How do you grip a patch of greasy side chains that is ringed with charges? That is the problem posed by this site on a VapC family toxin, from a type II toxin-antitoxin system of Cytophagales. Its helices present leucine, valine and phenylalanine beside acids and arginines, which are costly to strip of water unless they get a partner in return.

The target's sequence is: MGTAYLLDTNAISKGLRGLFSEDGLAFFRSVVDTEANFSVITRIELLGFNPEDSKTEQTFQLFISEGYEYELTEEIVQATINLRKTVKIKLPDAIIAATALVHKMTLVSDNDTDFLRVPKLKYVNPARL

The starting design, a helical minibinder of 86 residues, is: SDELNELIDEATRELAREGLASADTRLGLMVALLLAHMRVRKQHREEAEARGESPVFSPGQIEAIKARTREVLLAAVAELKAEQAQ

Predicted structure:
């Protein structure tokens, strides 16, 4: 079993909208080929406050319904609390980073500013491939 | 794996020979293929869990996933060709 990846909101949005370079899109496709993992926070962000045309919205809904969603368990809650004691990071991002840490996944995101500050977090930005 | 990327590249080349390879068509094909692949994998996982089994795919199950993904790709190409004929 190879590396497991957790996709954040922007990684999914950009990947499905074709907004990465050829190398970034190839990487996004290889992640989905293995398994598309994401946090319940990502479902909320992707479907809640990002108004899109109806075709894009349907695509996002189908992606979420067919992927593997990680819920906010007690273990992830405790990891989020501990992370926020040492890193100044907004709560949604802290939960996503904690999810990746707890499940030993590599986070896929374009938010270098926040996620590069998280200790021990494995991280790939498809825009820099 | 490289197999989804190879299928997308092959389908894109086929559509280009038909005069159908635009940026929008390539993106739509990629999205359709990804969604179909995800659906097949999820169904397989759910079936394994219903039997109390690990969701680790056997070689035969991987081949079935690939075969179904190819079927969806071919259907999408056929639909695009049918729309062009109208």
């Amino acid at each position: 079993m190879g590396t497991a990846y957790l996709l954040d909101t922007n990684a999914i949005s950009k990947g499905l909208r074709g907004l990465f370079s050829e190398d970034g899109l190839a990487f996004f496709r290889s992640v989905v080929d293995t398994e598309a993992n994401f946090s319940v926070i990502t479902r909320i962000e992707l479907l809640g406050f990002n108004p899109e045309d109806s075709k894009t919205e349907q695509t996002f809904q189908l992606f979420i319904s067919e992927g593997y969603e990680y819920e906010l368990t007690e273990e992830i809650v405790q990891a989020t609390i501990n992370l926020r004691k040492t890193v100044k990071i907004k709560l949604p991002d802290a939960i996503i980073a904690a999810t990746a840490l707890v499940h030993k996944m590599t986070l896929v995101s374009d938010n270098d500013t926040d996620f590069l500050r998280v200790p021990k977090l494995k991280y790939v930005n498809p825009a820099r491939l | 794996s490289d197999e989804l990327n190879e299928l997308i590249d092959e389908a894109t080349r086929e559509l280009a020979r038909e005069g159908l390879a635009s940026a929008d068509t390539r993106l739509g094909l990629m999205v359709a293929l990804l969604l179909a692949h995800m659906r097949v994998r999820k169904q397989h996982r759910e079936e394994a869990e219903a039997r109390g089994e690990s969701p680790v795919f056997s070689p035969g199950q991987i081949e079935a996933i690939k075969a179904r993904t190819r079927e969806v790709l071919l259907a999408a190409v056929a639909e695009l060709k049918a729309e062009q004929a109208q």

All structures and binding effects here come from computation, not experiment. Each variant is built on the running best and compared with it. Target residues are called so, and all others belong to the binder.

In the binder's second helix, His37 hydrogen-bonds to target Asp33 and Arg45 forms a salt bridge with target Glu35, while Ile62 in the third helix has no steady contact. How do His37 to Phe, Arg45 to Lys and Ile62 to Arg look for binding?

Promising: predicted binding improves, and all three are carried forward. Phe37 rests against target Asp33, Arg62 forms a salt bridge to that acid, and Lys45 keeps the old bridge while reaching target Tyr68. The added charge pair may be what helps, but no mutation is tested alone.

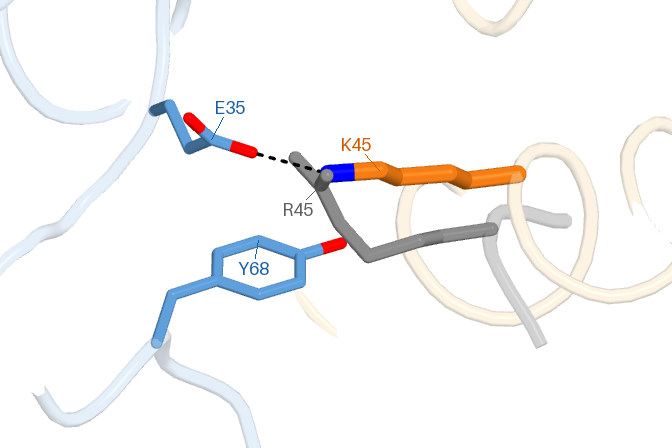
Arg45 to Lys beside target Glu35 and Tyr68, with the old side chain gray, the new one orange and target residues blue. Each close-up shows one of several predicted models, with close polar atoms joined by dashes; the text counts only contacts that most of the models share.

Leu34, in the second helix, nestles against target Phe28, Val32 and Phe63, while Phe37 and Lys45 hold the contacts just described. Is the variant with Leu34 to Val, Phe37 to Lys and Lys45 to Met a stronger binder?

No, it is predicted to be far weaker. Lys37 pairs with target Asp33, but Val34 falls short of target Phe28 and Met45 gives up the bridge to target Glu35. The new charge pair apparently cannot repay those losses.

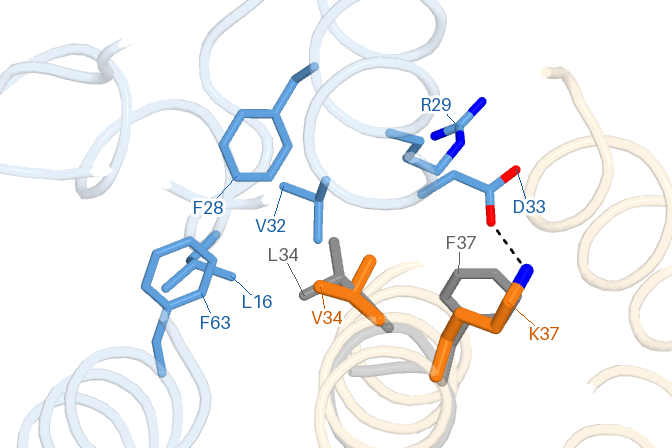
Leu34 to Val and Phe37 to Lys, with target Phe28, Val32, Asp33 and Phe63.

Asn5, in the first helix, hydrogen-bonds to target Arg29 and the backbone of target Ala26. In the second, Leu27 lies against target Arg17 and Arg39 against target Glu66. Should you prioritize Asn5 to Gln, Leu27 to Phe and Arg39 to Phe when choosing binders to make?

No, predicted binding falls steeply. The variant cannot be placed reliably on the target, so there are no contacts to show which mutation is responsible.

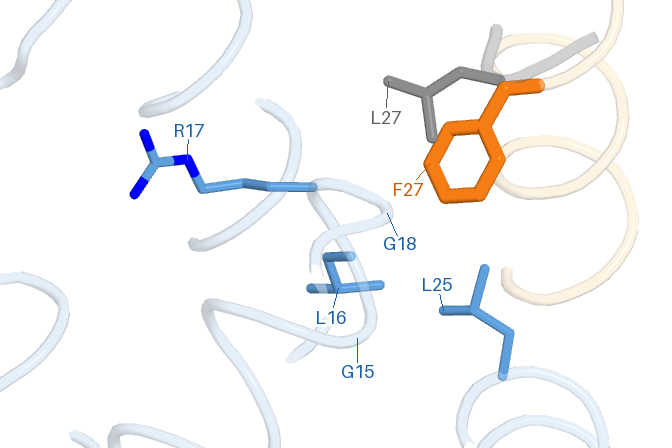
Leu27 to Phe near target Leu16, Arg17 and Gly18.

Ser1, at the binder's tip, only grazes target Ser30 and Asp33. How does Ser1 to Thr look?

Poor; modelled binding deteriorates. Thr1 still brushes target Asp33, but Glu3 and Leu4 lose their backbone hydrogen bonds to it. A helix's first turn has free NH groups that suit an acid, and the branched threonine may disturb that arrangement.

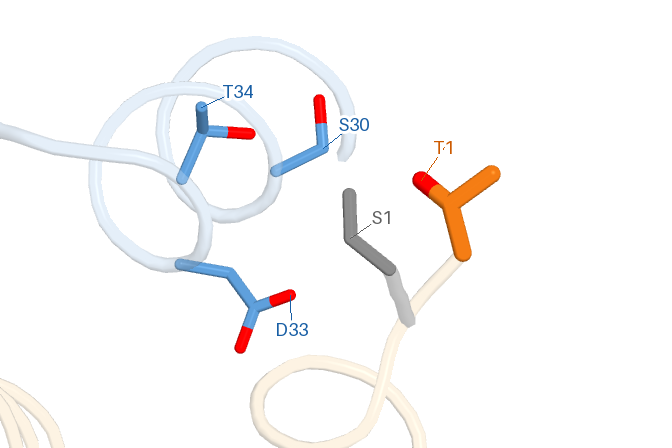
Ser1 to Thr with target Ser30, Asp33 and Thr34.

Lys42, in the second helix, bonds to the backbone of target Ser65 and leans on target Glu66. Asn5 holds target Ala26 and Arg29, and Arg62 pairs with target Asp33. Do Asn5 to Asp, Lys42 to Arg and Arg62 to Ile make a stronger binder?

No, the prediction is much weaker binding. Asp5 gains a salt bridge to target Arg29 but leaves target Ala26, Arg42 shifts its hydrogen bond to the backbone of target Gly67, and Ile62 has no partner. Aspartate cannot donate a hydrogen bond as asparagine does, which may add to the cost of removing Arg62.

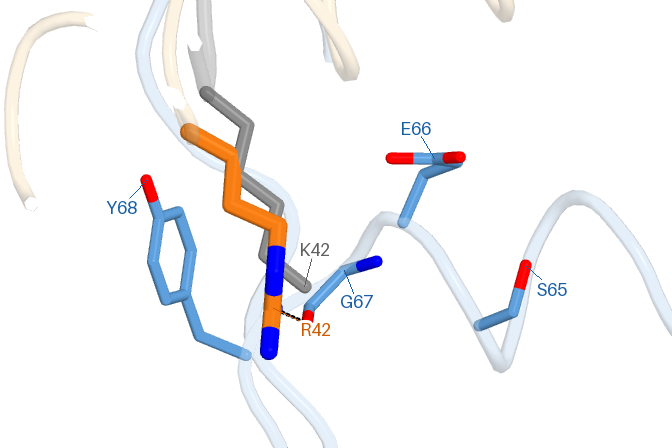
Lys42 to Arg beside target Ser65, Glu66 and Gly67.

Should you prioritize Asn5 to Trp with Leu34 to Ile, changing the amide that holds target Ala26 and Arg29 and the leucine on the hydrophobic patch?

No, computed binding drops sharply. Trp5 lies against target Arg29 without either hydrogen bond, and Glu3 loses its backbone bond to target Asp33. Ile34 keeps leucine's partners, so the polar losses are the more visible suspect, though a poorer fit could also contribute.

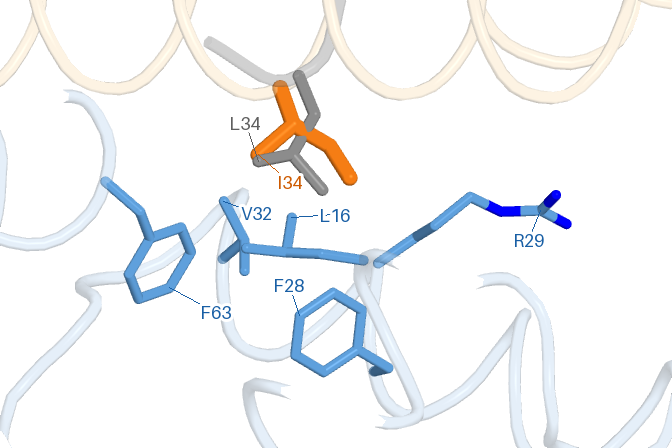
Leu34 to Ile among target Phe28, Val32 and Phe63.

Ile8, in the first helix, rests on target Arg29. How does trimming it, Ile8 to Val, look for binding?

Very poor; predicted binding deteriorates greatly. Val8 makes no lasting contact, Leu4 leaves target Val32, and the backbone bonds from Glu3 and Leu4 to target Asp33 vanish. In this design, losing a methyl group seems to loosen the start of the helix.

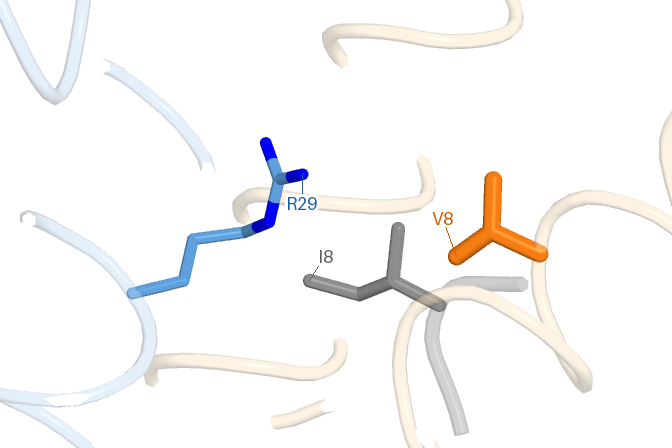
Ile8 to Val beside target Arg29.

Ile65 sits in the third helix with no regular target contact. Is the Ile65 to Thr variant a stronger binder?

No, it is expected to bind about as well, and it is not kept. Thr65 also stays clear of the target, which probably explains the indifference.

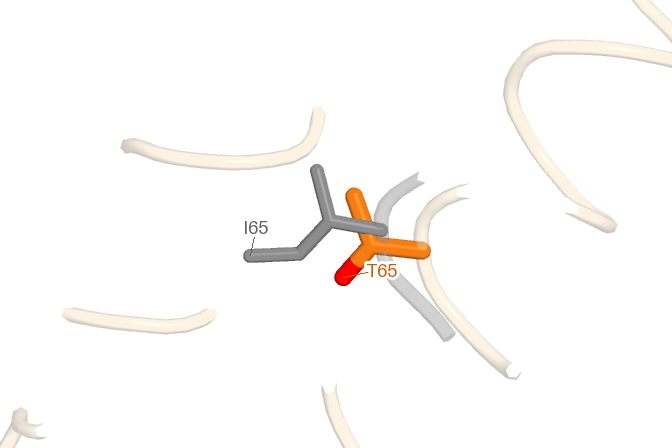
Ile65 to Thr, with no target residue close enough to draw.

Leu35, in the second helix, presses against target Leu62 and Phe63. Should Leu35 to Ile be a priority?

There is no particular reason; predicted binding is essentially unchanged, and leucine stays. Ile35 meets the same partners, suggesting that this part of the patch accepts either shape.

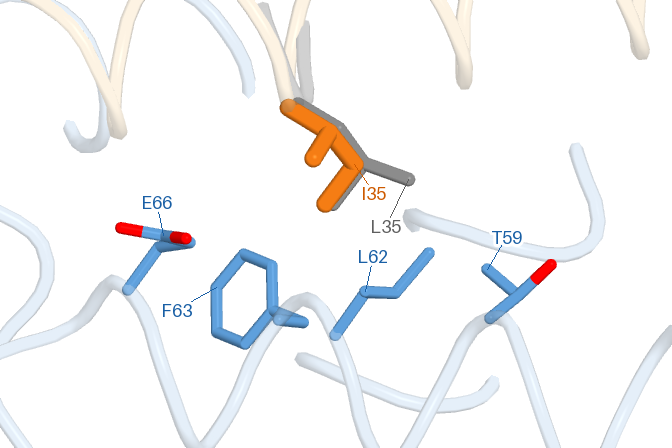
Leu35 to Ile with target Thr59, Leu62 and Phe63.

Thr12, in the first helix, has no regular target contact. How does Thr12 to Asn look for binding?

Very promising: predicted binding improves greatly, and this becomes the running best. Asn12 has no steady partner on the target either, so contacts do not explain the gain. An effect on how the binder's own helices settle is one possibility.

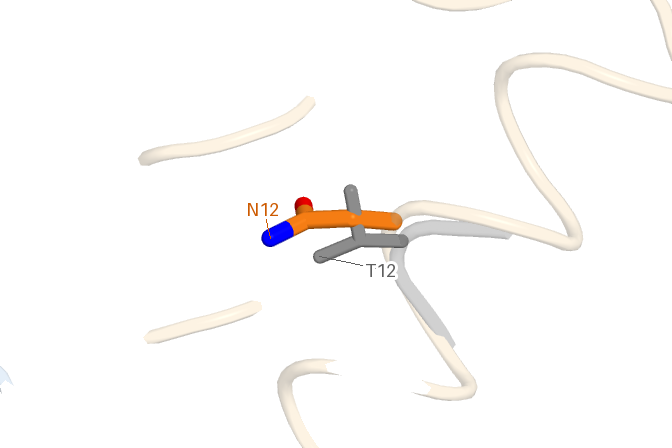
Thr12 to Asn, with no target residue close enough to draw.

Leu4 fits against target Arg29, Val32 and Asp33. Val31 touches target Thr59, and Leu34 now meets target Leu16 as well as its earlier partners. Is the variant with Leu4 to Phe, Val31 to Ile and Leu34 to Ile stronger?

No, it is modelled as a far weaker binder. Ile31 keeps its contact, but Phe4 loses target Val32 and the backbone bond to target Asp33, and Ile34 merely skims the patch. All three remain hydrophobic, so shape is the likely trouble.

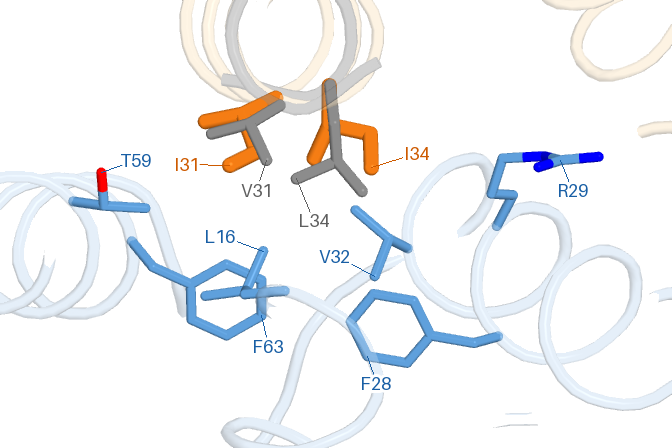
Leu34 to Ile and Val31 to Ile, with target Leu16, Phe28, Val32, Thr59 and Phe63.

Leu27 lies along target Arg17. Should you prioritize Leu27 to Ser?

No, expected binding falls. Ser27 loses that contact, and Met30 comes away from target Arg29. Arginine has a hydrocarbon stem beneath its charge, which leucine can probably cover better than a small polar side chain can.

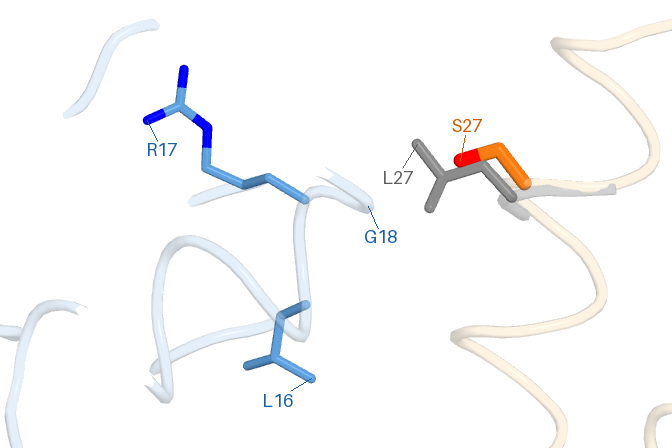
Leu27 to Ser near target Leu16, Arg17 and Gly18.

Target Asp33 is brushed by Asp2, held by Leu4 and paired with Arg62. How do Asp2 to Phe, Leu4 to Ala and Arg62 to Glu look together?

Very poor; computed binding deteriorates badly. Phe2 and Ala4 both make backbone bonds to target Asp33, but alanine misses leucine's contacts with target Arg29 and Val32, and Glu62 cannot bridge to another acid. Lost packing and lost charge pairing plausibly share the blame.

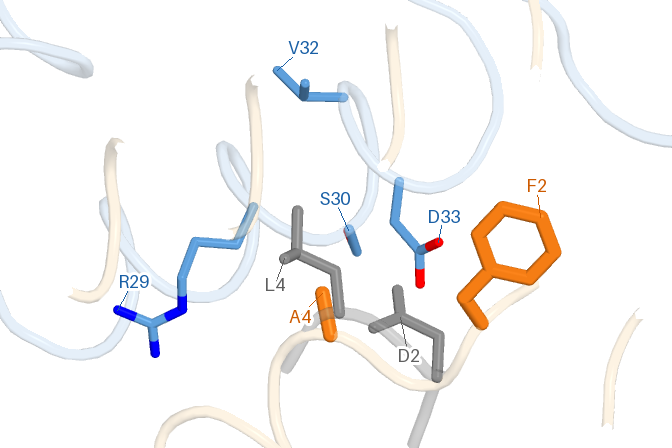
Leu4 to Ala and Asp2 to Phe, with target Arg29, Val32 and Asp33.

Arg39 leans on target Glu66, while Arg41 bonds to the backbone of target Asp33 and Thr34 and touches target Glu35. Do Arg39 to Asn and Arg41 to Glu give a stronger binder?

No, a much weaker one is predicted, with no dependable bound structure. Removing two positive charges and adding a negative one probably suits this acidic edge badly, and glutamate cannot donate arginine's hydrogen bonds.

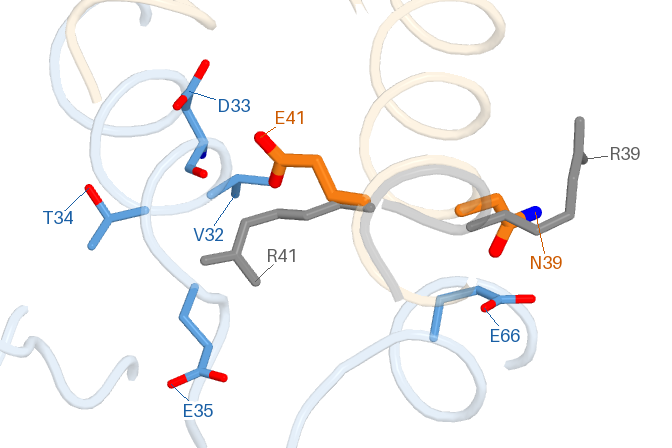
Arg41 to Glu and Arg39 to Asn, laid onto the earlier design's pose, with target Asp33, Thr34, Glu35 and Glu66.

Ile8 still rests on target Arg29, and Glu63 in the third helix has no steady contact. Should you prioritize Ile8 to Val combined with Glu63 to Arg?

Yes, predicted binding rises, and both mutations join the running best. This time Val8 keeps hold of target Arg29, while Arg63 stays off the target. The charge reversal might favor an acidic site from a distance, but that is not tested alone. Since valine was harmful before Asn12 and Arg63 were present, its effect may depend on its surroundings.

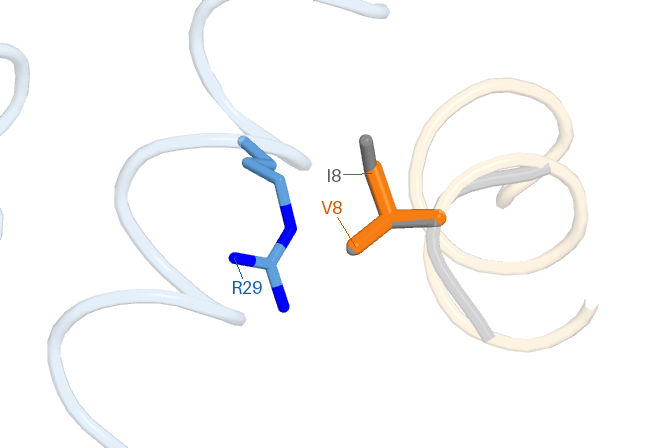
Ile8 to Val next to target Arg29.

Asn5 retains its bonds to target Ala26 and Arg29, and Val31 lightly touches target Leu16 and Thr59. How do Asn5 to Val and Val31 to Met look?

Very poor; predicted binding deteriorates sharply, and the binder's placement becomes uncertain. Valine's side chain cannot hydrogen-bond and methionine may crowd its neighbors, but the two effects cannot be separated.

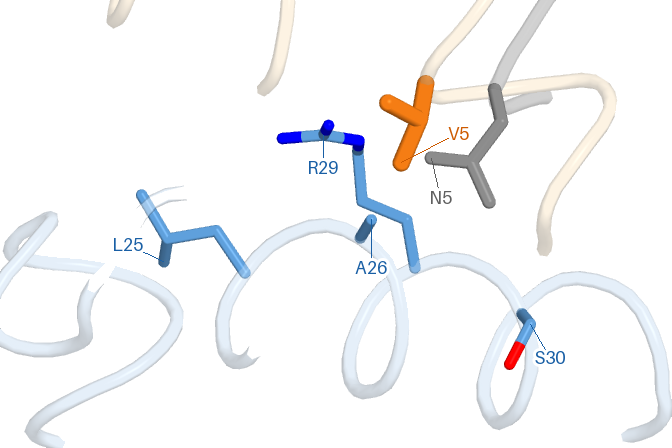
Asn5 to Val, laid onto the earlier design's pose, with target Ala26 and Arg29.

Val8 touches target Arg29, Leu34 covers the hydrophobic patch and Phe37 lies over target Asp33. Is the variant with Val8 to Arg, Leu34 to Gln and Phe37 to Val a stronger binder?

No, it is computed to be far weaker, and no trustworthy complex emerges. Possible causes include a positive charge facing target Arg29, a polar amide on the greasy patch and less bulk at position 37.

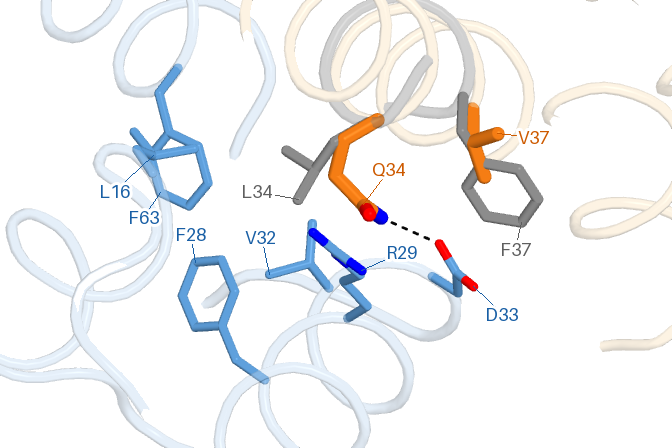
Leu34 to Gln and Phe37 to Val, with target Phe28, Val32, Asp33 and Phe63.

Val31 grazes target Leu16 and Thr59, nearby Leu33 has no steady contact, and Arg62 pairs with target Asp33. Do Val31 to Ile, Leu33 to Gln and Arg62 to Ile deserve priority?

No, modelled binding falls a long way. Ile31 settles on target Leu16 and Gln33 hydrogen-bonds to target Arg29, yet target Asp33 loses both its salt bridge and its backbone bond from Glu3. The new contacts seem to be worth less than those surrendered.

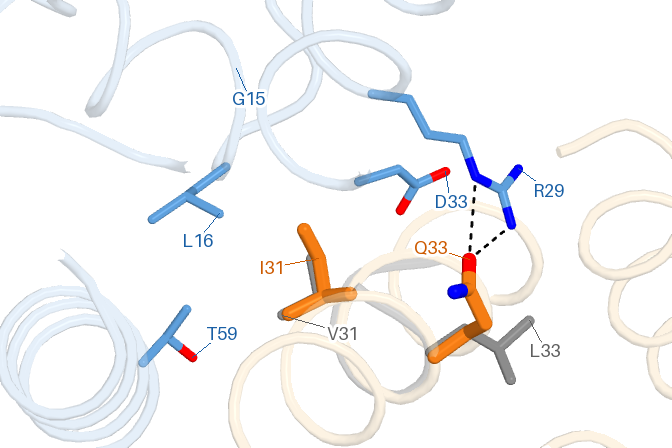
Val31 to Ile and Leu33 to Gln, with target Leu16, Arg29, Asp33 and Thr59.

Lys45 forms a salt bridge with target Glu35. How does Lys45 to Glu look for binding?

Very poor; predicted binding deteriorates greatly, leaving no reliable bound arrangement. This mutation acts alone, and the likely reason is that attraction to target Glu35 turns into repulsion.

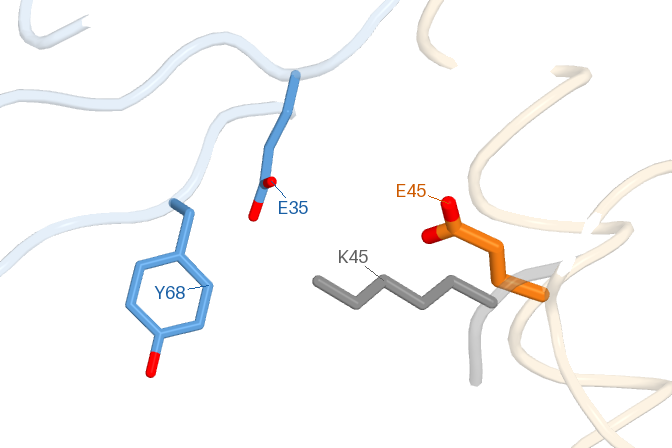
Lys45 to Glu beside target Glu35 and Tyr68.

The best design overall carries Ile8 to Val, Thr12 to Asn, His37 to Phe, Arg45 to Lys, Ile62 to Arg and Glu63 to Arg. It is predicted to bind far better than the start, and its interface is modelled with confidence.

Its sequence is: SDELNELVDEANRELAREGLASADTRLGLMVALLLAFMRVRKQHKEEAEARGESPVFSPGQRRAIKARTREVLLAAVAELKAEQAQ

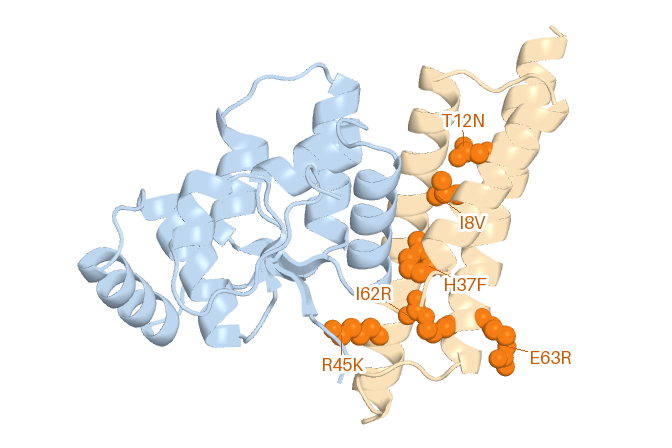
The whole final complex, with the target pale blue, the binder pale orange and side chains that differ from the start as orange spheres.

So what does this target want? The predictions favor a hydrophobic face on the second helix, with Leu34 on target Leu16, Phe28, Val32 and Phe63, flanked by Met38 and by leucine or isoleucine at 35. Leu27 covers target Arg17, and Phe37 lies over target Asp33. On the first helix they favor Leu4 for packing, Asn5 for hydrogen bonds to target Ala26 and Arg29, and a first turn that offers its backbone to target Asp33. Asn12 helps without any steady contact.

Around the acidic rim they favor positive side chains: Arg41 and Lys45 at target Glu35, Arg62 at target Asp33, and Arg39 and Lys42 by target Glu66. They argue against acids facing that rim, serine at 27 and threonine at 1. They also disfavor replacing Leu4, Asn5, Leu34 or Arg62, though that evidence comes entirely from variants with several mutations at once.